The target was a transglycosylase SLT domain-containing protein from the Enterobacter cloacae complex, possibly a single domain of it. The binder was an antibody Fv, numbered sequentially along each chain. All structures and binding effects were computed, not measured.

Target: TLSVSWSHYPIAKVESGMNPHAVGWNHDGTRDVGLMQINSSHFSELERQGIDENQLINEPCTSIMVGASILSGMINVYGYNWEAVGAYNAGLKKENYPQRMRYAHKVWAKYQQIKSGK

Starting design: VH: QVQLQESGPGLVKPSETLSLTCTVSGYSISGDNGWGWIRQPPGKGLEWIGSIFPSGNAIYNPSLKTRVTISVDTSKNQFSLKLSSVTAADTAVYYCARLDYNLETPPGLLSFAFDIWGQGTMVTVSS VL: QSALTQPPSASGSPGQSVTISCTGTSSNVGGIIFVSWYQQHPGKAPKLMIYEVSKRPSGVPDRFSGSKSGNTASLTVSGLQAEDEADYYCSSNLFFFIQVFGGGTKLTVL

Co-folded model of the target and the binder:
Amino acid sequence: TLSVSWSHYPIAKVESGMNPHAVGWNHDGTRDVGLMQINSSHFSELERQGIDENQLINEPCTSIMVGASILSGMINVYGYNWEAVGAYNAGLKKENYPQRMRYAHKVWAKYQQIKSGK
Amino acid sequence: QVQLQESGPGLVKPSETLSLTCTVSGYSISGDNGWGWIRQPPGKGLEWIGSIFPSGNAIYNPSLKTRVTISVDTSKNQFSLKLSSVTAADTAVYYCARLDYNLETPPGLLSFAFDIWGQGTMVTVSS
Amino acid sequence: QSALTQPPSASGSPGQSVTISCTGTSSNVGGIIFVSWYQQHPGKAPKLMIYEVSKRPSGVPDRFSGSKSGNTASLTVSGLQAEDEADYYCSSNLFFFIQVFGGGTKLTVL
Repeated sequence: TLSVSWSHYPIAKVESGMNPHAVGWNHDGTRDVGLMQINSSHFSELERQGIDENQLINEPCTSIMVGASILSGMINVYGYNWEAVGAYNAGLKKENYPQRMRYAHKVWAKYQQIKSGK
Repeated sequence: QVQLQESGPGLVKPSETLSLTCTVSGYSISGDNGWGWIRQPPGKGLEWIGSIFPSGNAIYNPSLKTRVTISVDTSKNQFSLKLSSVTAADTAVYYCARLDYNLETPPGLLSFAFDIWGQGTMVTVSS
Repeated sequence: QSALTQPPSASGSPGQSVTISCTGTSSNVGGIIFVSWYQQHPGKAPKLMIYEVSKRPSGVPDRFSGSKSGNTASLTVSGLQAEDEADYYCSSNLFFFIQVFGGGTKLTVL
């Protein structure tokens, strides 16, 4: 599997600015919570899996583990590449290719900043 | 409705390549689905061989991955299986199936299931 | 055989309920598992009965239900009928890059 520190750190930086308590509100009434900005439309299913919203906000490792699970599914679909990273944000529909690649570039840019220390 | 039908030789000699085709009707193979191959040796359980996605990426059962290739021919609305260097252990009923998965945006936990199956075709590996 | 463990057989009398288990070996990514269940009558292709742990495709009777606790998923067949006699397979994506089937459970209606 992908290393959590390599793949998930730049995603967390883009999503929440490394703030484990981040909450963002969306136009459709949903919210994105935690380090990896997990959307509230998935909370019923996560609760069935034993993960509640408090854990996503207050347990950064839980947020990372959920984000890693989502990302690994994208890797199954796209392979070990940047489109899989883009799919973390934009999902799997064929029509969302431009959105996937825009997000992938954003994460790539953060990754380059982290590597260079600047 | 959507239908899948396997075709190919029912008898393959040891060391040769098993080659099967699945024809998809009533649905475009280029849509938002994956496509998989599953086999079942006589009297035994189901074994996933591999799946291919709209991206062209294929994933394979690690126990078979050095011998298996799955590909798509969109012009014929077909996908195929090649399994090289077969032995008697590869004798099985081979099924093709459509892989359905959630398309939610933003995505959540991914769910995969084979929602439509072909009838299956028996392939015997024998001298 | 597989990373998903099922009992080899199960049985019940008509009208009763039977539960079939499917235990995964959890991945290192947090153990979040969606499980599907397939029914297979002799000589026939498998049929999807349950997806996403507990959801039923259109046309599947509500006497088929799914659940999960920890790393164990369960299929419950209530109001057991003769036509429910079949093999049942669970399936999930346990290793991020592969899909697995359980070994199968032969359900006998007594």

The site comprised helical target residues around H42–Q49, S69–Y78 and A87–A90, plus a loop including G91–K94. The antibody's CDR-H3 lay between target H42 and L92, CDR-H2 met N76–Y78, and the light chain reached E45, Q49 and S72.

## Candidate 1

Heavy-chain G31E, F53I and T105I with light-chain I33W pushed predicted binding far below the starting design's. Heavy-chain F53 had rested against target N76 and V77, while T105 hydrogen-bonded to the target A90 backbone, which an isoleucine side chain cannot do. Heavy-chain G31 and light-chain I33 had only grazed the target. The variant could not be placed reliably, and no single cause stood out.

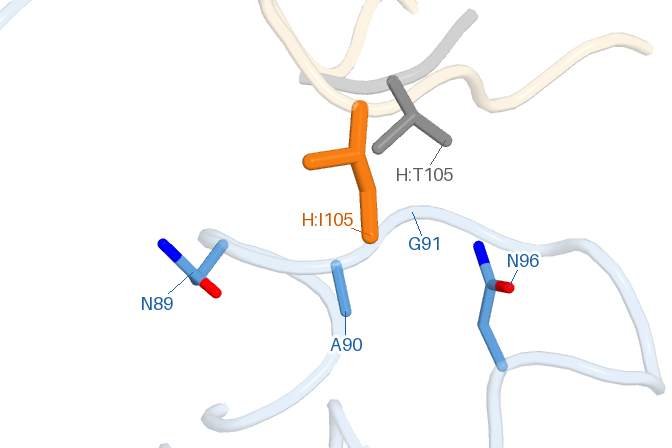
Heavy-chain T105I overlaid on the earlier pose near target A90 and N96, with the old side chain gray, the new one orange and target residues blue. These views use one predicted model apiece and draw its polar contacts as dashes; only those that persist from model to model count as bonds in the text.

## Candidate 2

Heavy-chain L103H, applied to the starting design, yielded a much looser predicted binder. Leucine had lain against target L92 and K93. The more polar histidine may have suited those aliphatic side chains poorly in this background, but no dependable pose emerged to show it.

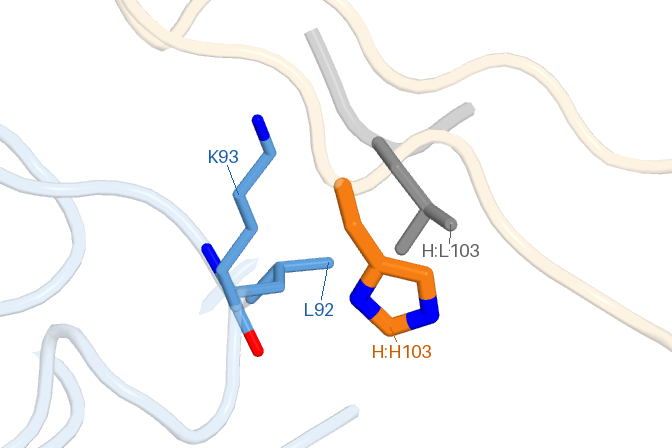
Heavy-chain L103H beside target L92 and K93.

## Candidate 3

The variant with heavy-chain F53V and L103S and light-chain V29L and F97L, set against the starting design, was a far weaker predicted binder. Smaller side chains replaced those covering target N76 and V77 (heavy-chain F53), L92 and K93 (heavy-chain L103), and I75 (light-chain F97). Light-chain V29 had no steady contact. Lost nonpolar surface was a plausible cause, though the placement was uncertain.

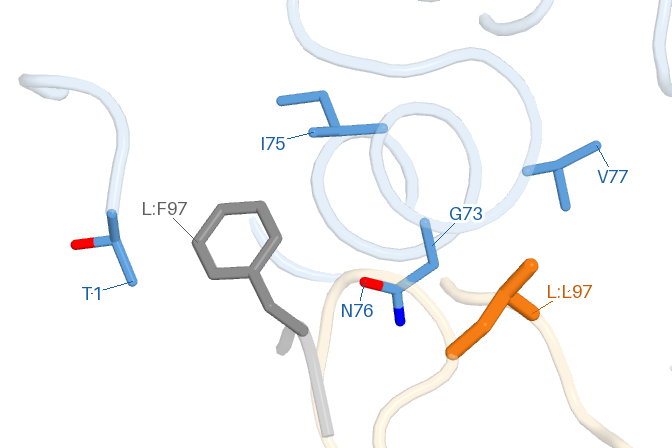
Light-chain F97L overlaid on the earlier pose near target I75 and N76.

## Candidate 4

With heavy-chain D32S, I59L and P106Q and light-chain G30D, the complex was predicted to hold much less tightly than the starting one. Heavy-chain D32 had hydrogen-bonded to the target K94 backbone, and I59 had touched target N76. Heavy-chain P106 had met target N39 and bonded through its backbone to H42, so removing its ring may have loosened the loop. No reliable pose was found.

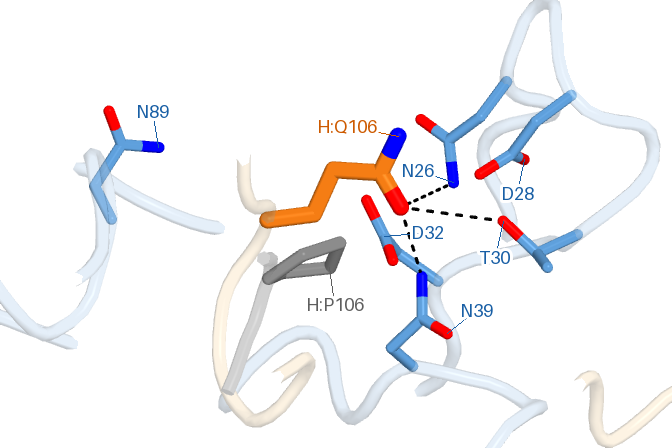
Heavy-chain P106Q near target N39 and N89.

## Candidate 5

Carrying heavy-chain F53Q, S55F and L103P and light-chain F97H, the antibody was predicted to bind far less readily, with no settled pose. Heavy-chain S55 lost the hydroxyl that had bonded to the target V77 backbone, and both phenylalanines along target I75–V77 became more polar. Proline at heavy-chain 103 might also have bent CDR-H3 away from target L92.

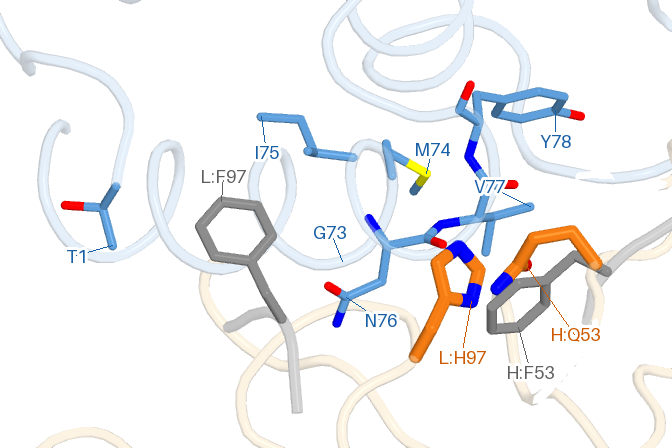
Light-chain F97H and heavy-chain F53Q overlaid on the earlier pose near target I75, N76 and V77.

## Candidate 6

All told, the heavy-chain L109I variant bound much more weakly than the starting design in the prediction. Leucine had leaned on target L46. Isoleucine is similarly hydrophobic but branches nearer the backbone, which may have mattered in this background. The variant's position was too uncertain to tell.

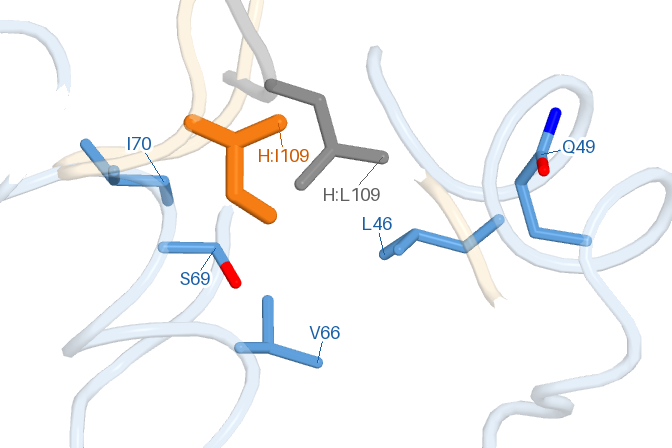
Heavy-chain L109I overlaid on the earlier pose near target L46, S69 and I70.

## Candidate 7

Heavy-chain T105Q pushed predicted binding sharply downward. Threonine had sat against target A90 and hydrogen-bonded to its backbone. Glutamine carries its polar group farther out and perhaps could not replace that bond here, though no trustworthy pose was obtained.

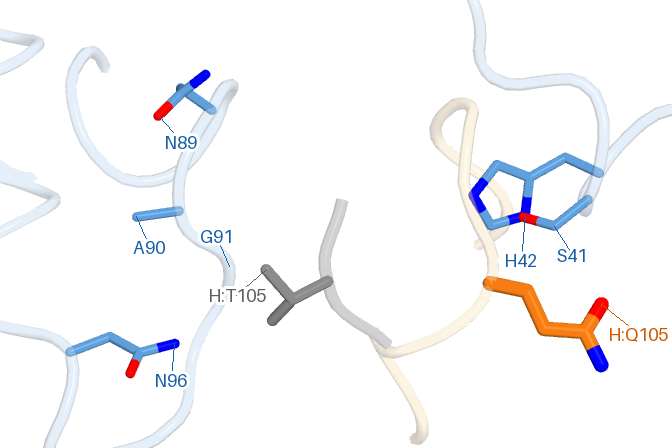
Heavy-chain T105Q overlaid on the earlier pose near target A90 and N96.

## Candidate 8

Heavy-chain L103F, G108F and L109R with light-chain I32V, applied to the starting design, yielded a far looser predicted binder with no clear placement. Heavy-chain G108 had bonded through its backbone to target H42, where a ring may not have fitted. Arginine put a charge where heavy-chain L109 had met hydrophobic target L46. The other substitutions altered residues touching target L92, K93, Q49 and I51.

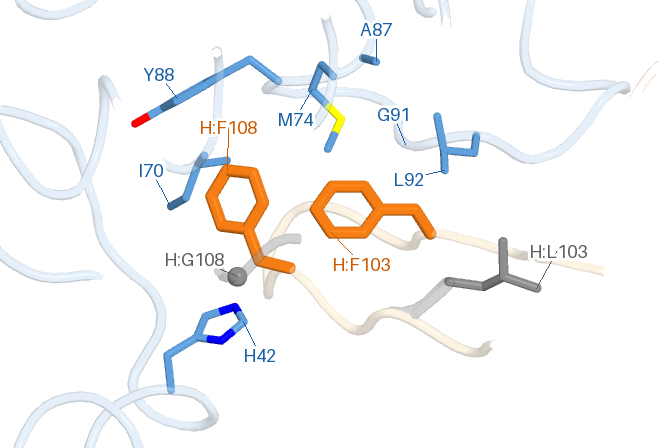
Heavy-chain G108F and L103F near target H42, M74 and L92.

## Candidate 9

The variant with heavy-chain S30N, T105Q and L109I and light-chain F95V, set against the starting design, was a stronger predicted binder. Heavy-chain N30 kept the backbone hydrogen bond to target K94. Heavy-chain Q105 stayed against target A90 but hydrogen-bonded to N96 instead, a partner suited to its longer amide side chain. Heavy-chain I109 contacted target S69 rather than L46. Light-chain V95 brushed target S72, where phenylalanine had made no steady contact, while light-chain I32 left target I51.

T105Q and L109I had each scored far worse alone, so the gain apparently depended on the combination. All four substitutions were carried forward in the best design so far.

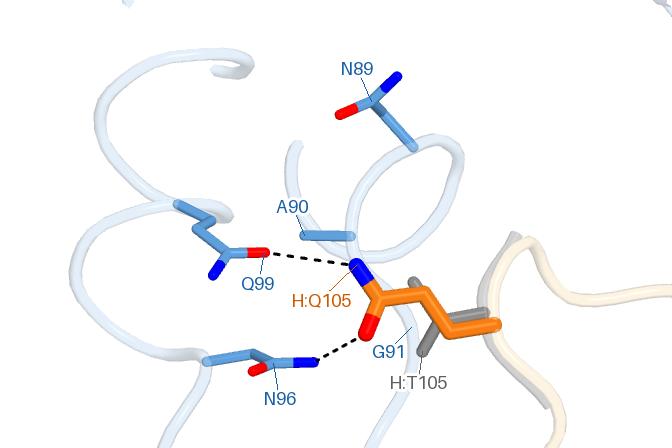
Heavy-chain T105Q beside target A90, N96 and Q99.

## Candidate 10

With heavy-chain N30F, N57Y and G108F and light-chain F97L, the modelled complex held far less tightly than candidate 9 and had no reliable geometry. Heavy-chain N57 had hydrogen-bonded to the target N76 backbone, while N30 and G108 had used their own backbones to reach target K94 and H42. Aromatic rings may have crowded these close approaches. Light-chain F97 had covered target I75.

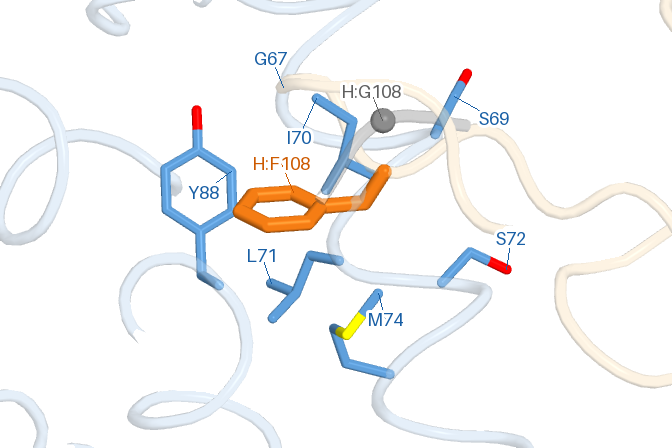
Heavy-chain G108F overlaid on the earlier pose near target I70, M74 and Y88.

## Candidate 11

Given heavy-chain Q105D and P107L and light-chain G31F and F97L, the antibody was expected to bind much less readily than the best design so far. Heavy-chain P107 had nestled against target M74, Y88 and G91 while its backbone bonded to H42, and leucine may have disturbed that fit. Aspartate at heavy-chain 105 was possibly too short to reach target N96. Without a dependable pose, neither idea could be checked.

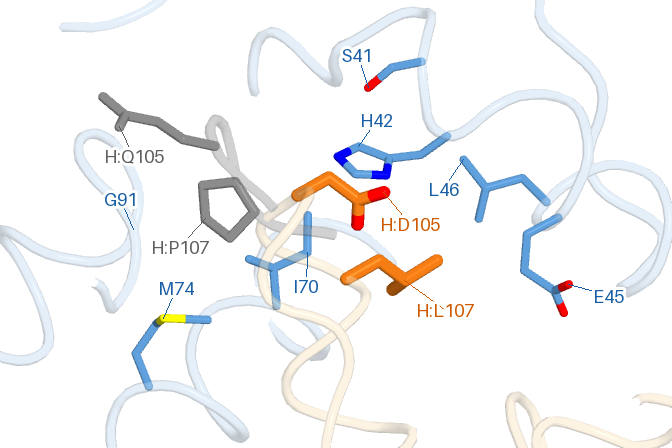
Heavy-chain P107L and Q105D overlaid on the earlier pose near target H42, M74 and G91.

## Candidate 12

Overall, the variant with heavy-chain Y101W, E104D and I109T and light-chain I32F bound far more weakly in the prediction and could not be positioned reliably. Heavy-chain Y101 had bridged target V77 and L92, and E104 had touched target H42. Both isoleucines had met target S69. Changes of size at any of these contacts could have spoiled the fit.

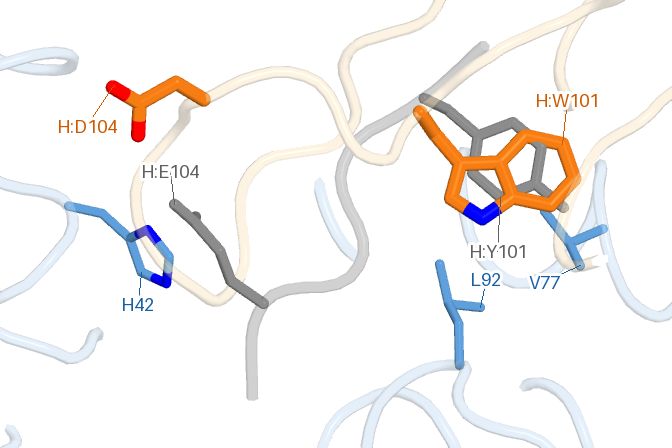
Heavy-chain Y101W and E104D overlaid on the earlier pose near target H42, V77 and L92.

## Candidate 13

Heavy-chain Y101L with light-chain G31D, I32L and F34G drove predicted binding steeply downward, leaving the pose unresolved. The rings of heavy-chain Y101, against target V77 and L92, and light-chain F34, against target E45, were both removed. That probably cost contact surface, although the light-chain changes near target Q49 and S69 may have contributed.

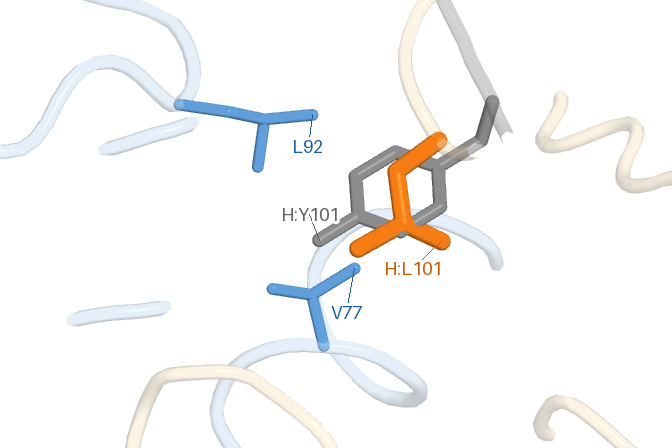
Heavy-chain Y101L overlaid on the earlier pose near target V77 and L92.

## Candidate 14

Heavy-chain G108R, applied to candidate 9, yielded a much looser predicted binder with no credible pose. Glycine's backbone had hydrogen-bonded to target H42. This substitution stood alone and agreed with both G108F combinations, suggesting that the position lacked room for a large side chain or needed glycine's backbone freedom.

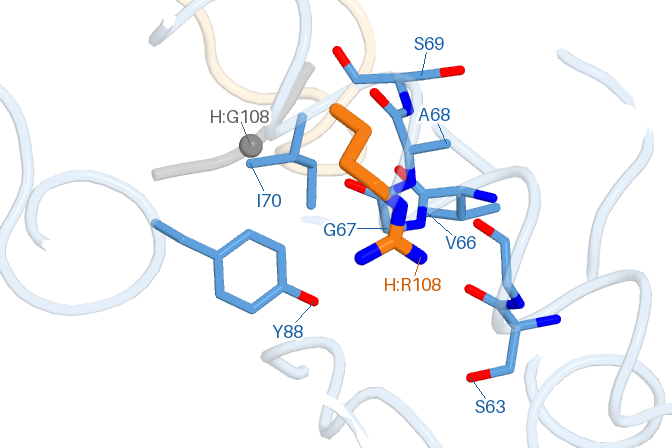
Heavy-chain G108R overlaid on the earlier pose near target V66, I70 and Y88.

## Candidate 15

The heavy-chain P106F variant, set against the best design so far, was a weaker predicted binder. Proline had touched target N39 and bonded through its backbone to H42, whereas phenylalanine lay against target M74, G91 and L92. Heavy-chain E104 traded target H42 for a salt bridge with K93, and Q105 gained a hydrogen bond to target S41. Heavy-chain P107 lost its hold on target H42 and G91. The new contacts apparently did not make up for those that the proline-shaped loop had made with target H42.

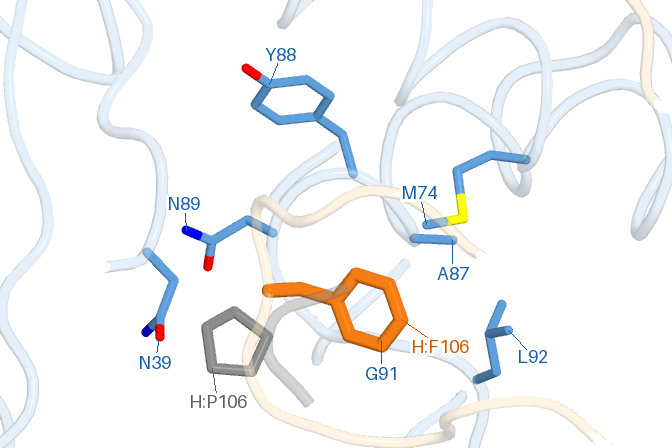
Heavy-chain P106F near target N39, M74, G91 and L92.

## Candidate 16

With heavy-chain L103H, the complex was predicted to hold more tightly than candidate 9, and this became the best design so far. Histidine rested against target L92 just as leucine had, so the contacts did not explain the gain. The same substitution had been strongly unfavorable in candidate 2, where the original leucine also touched target K93. Its effect evidently depended on the surrounding sequence.

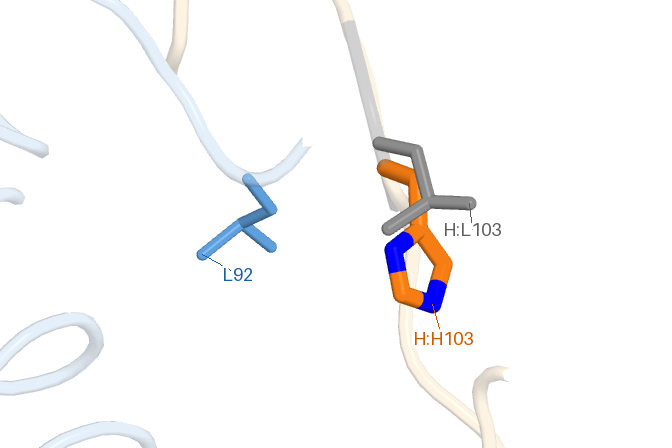
Heavy-chain L103H beside target L92.

## Candidate 17

Bearing heavy-chain F53W, E104Q and I109Y and light-chain F97Y, the antibody was predicted to bind far less readily than candidate 16. Locally, each new residue did more. Heavy-chain W53 hydrogen-bonded to target N76, Q104 hydrogen-bonded to target H42, and Y109 extended from target S69 to L46 and I70. Light-chain Y97 spread over target S72, G73 and N76. However, the pose shifted, heavy-chain F112 left target V77, and light-chain I33 lost its backbone bond to target Q49. The added bulk may have displaced the antibody from a better overall fit.

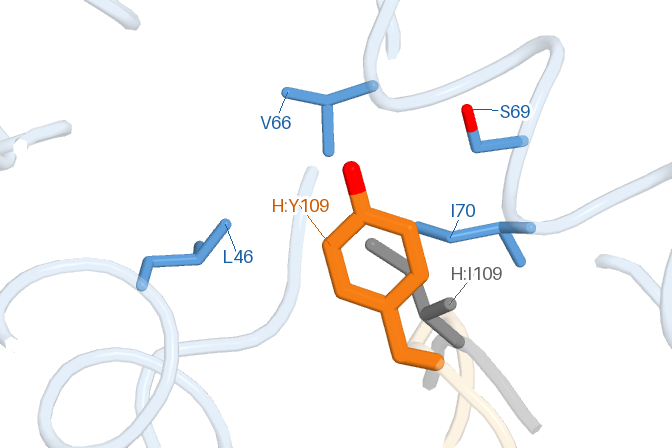
Heavy-chain I109Y near target L46, S69 and I70.

## What the predictions favored

Candidate 16 was the best overall, carrying heavy-chain S30N, L103H, T105Q and L109I and light-chain F95V. Its predicted binding was far better than the starting design's, with a moderately confident interface.

Final design: VH: QVQLQESGPGLVKPSETLSLTCTVSGYSINGDNGWGWIRQPPGKGLEWIGSIFPSGNAIYNPSLKTRVTISVDTSKNQFSLKLSSVTAADTAVYYCARLDYNHEQPPGILSFAFDIWGQGTMVTVSS VL: QSALTQPPSASGSPGQSVTISCTGTSSNVGGIIFVSWYQQHPGKAPKLMIYEVSKRPSGVPDRFSGSKSGNTASLTVSGLQAEDEADYYCSSNLVFFIQVFGGGTKLTVL

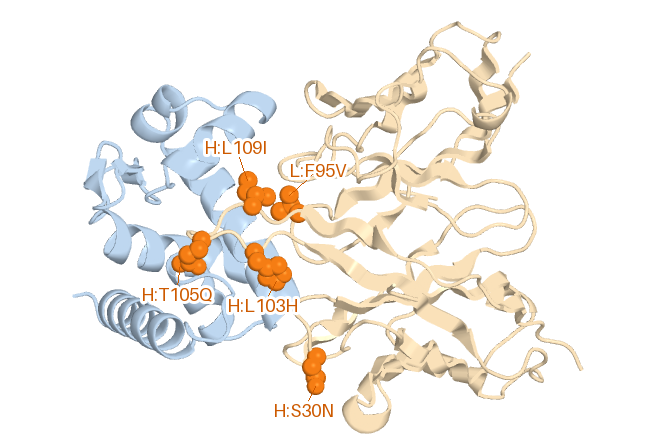
The whole final complex, with the target pale blue, the antibody pale orange and side chains differing from the start as orange spheres.

The predictions favored a compact CDR-H3 tip, with heavy-chain P106 and P107 presenting their backbones to target H42 and glycine following at 108. Target M74, V77 and L92 were covered by the hydrophobic or aromatic heavy-chain residues F53, Y101, L110 and F112. Small polar side chains at heavy-chain S55 and N57 suited the target backbone at V77 and N76, while light-chain I33, F34 and K68 held the edge at target E45 and Q49. Many of these preferences rested on contacts or combined substitutions rather than isolated tests.

Heavy-chain H103 against target L92, Q105 at A90 and I109 at S69 were favored only in combination, since each had been unfavorable alone in the starting design. The predictions argued against bulk at heavy-chain 106 and 108, and against gaining local contacts at the expense of the overall pose.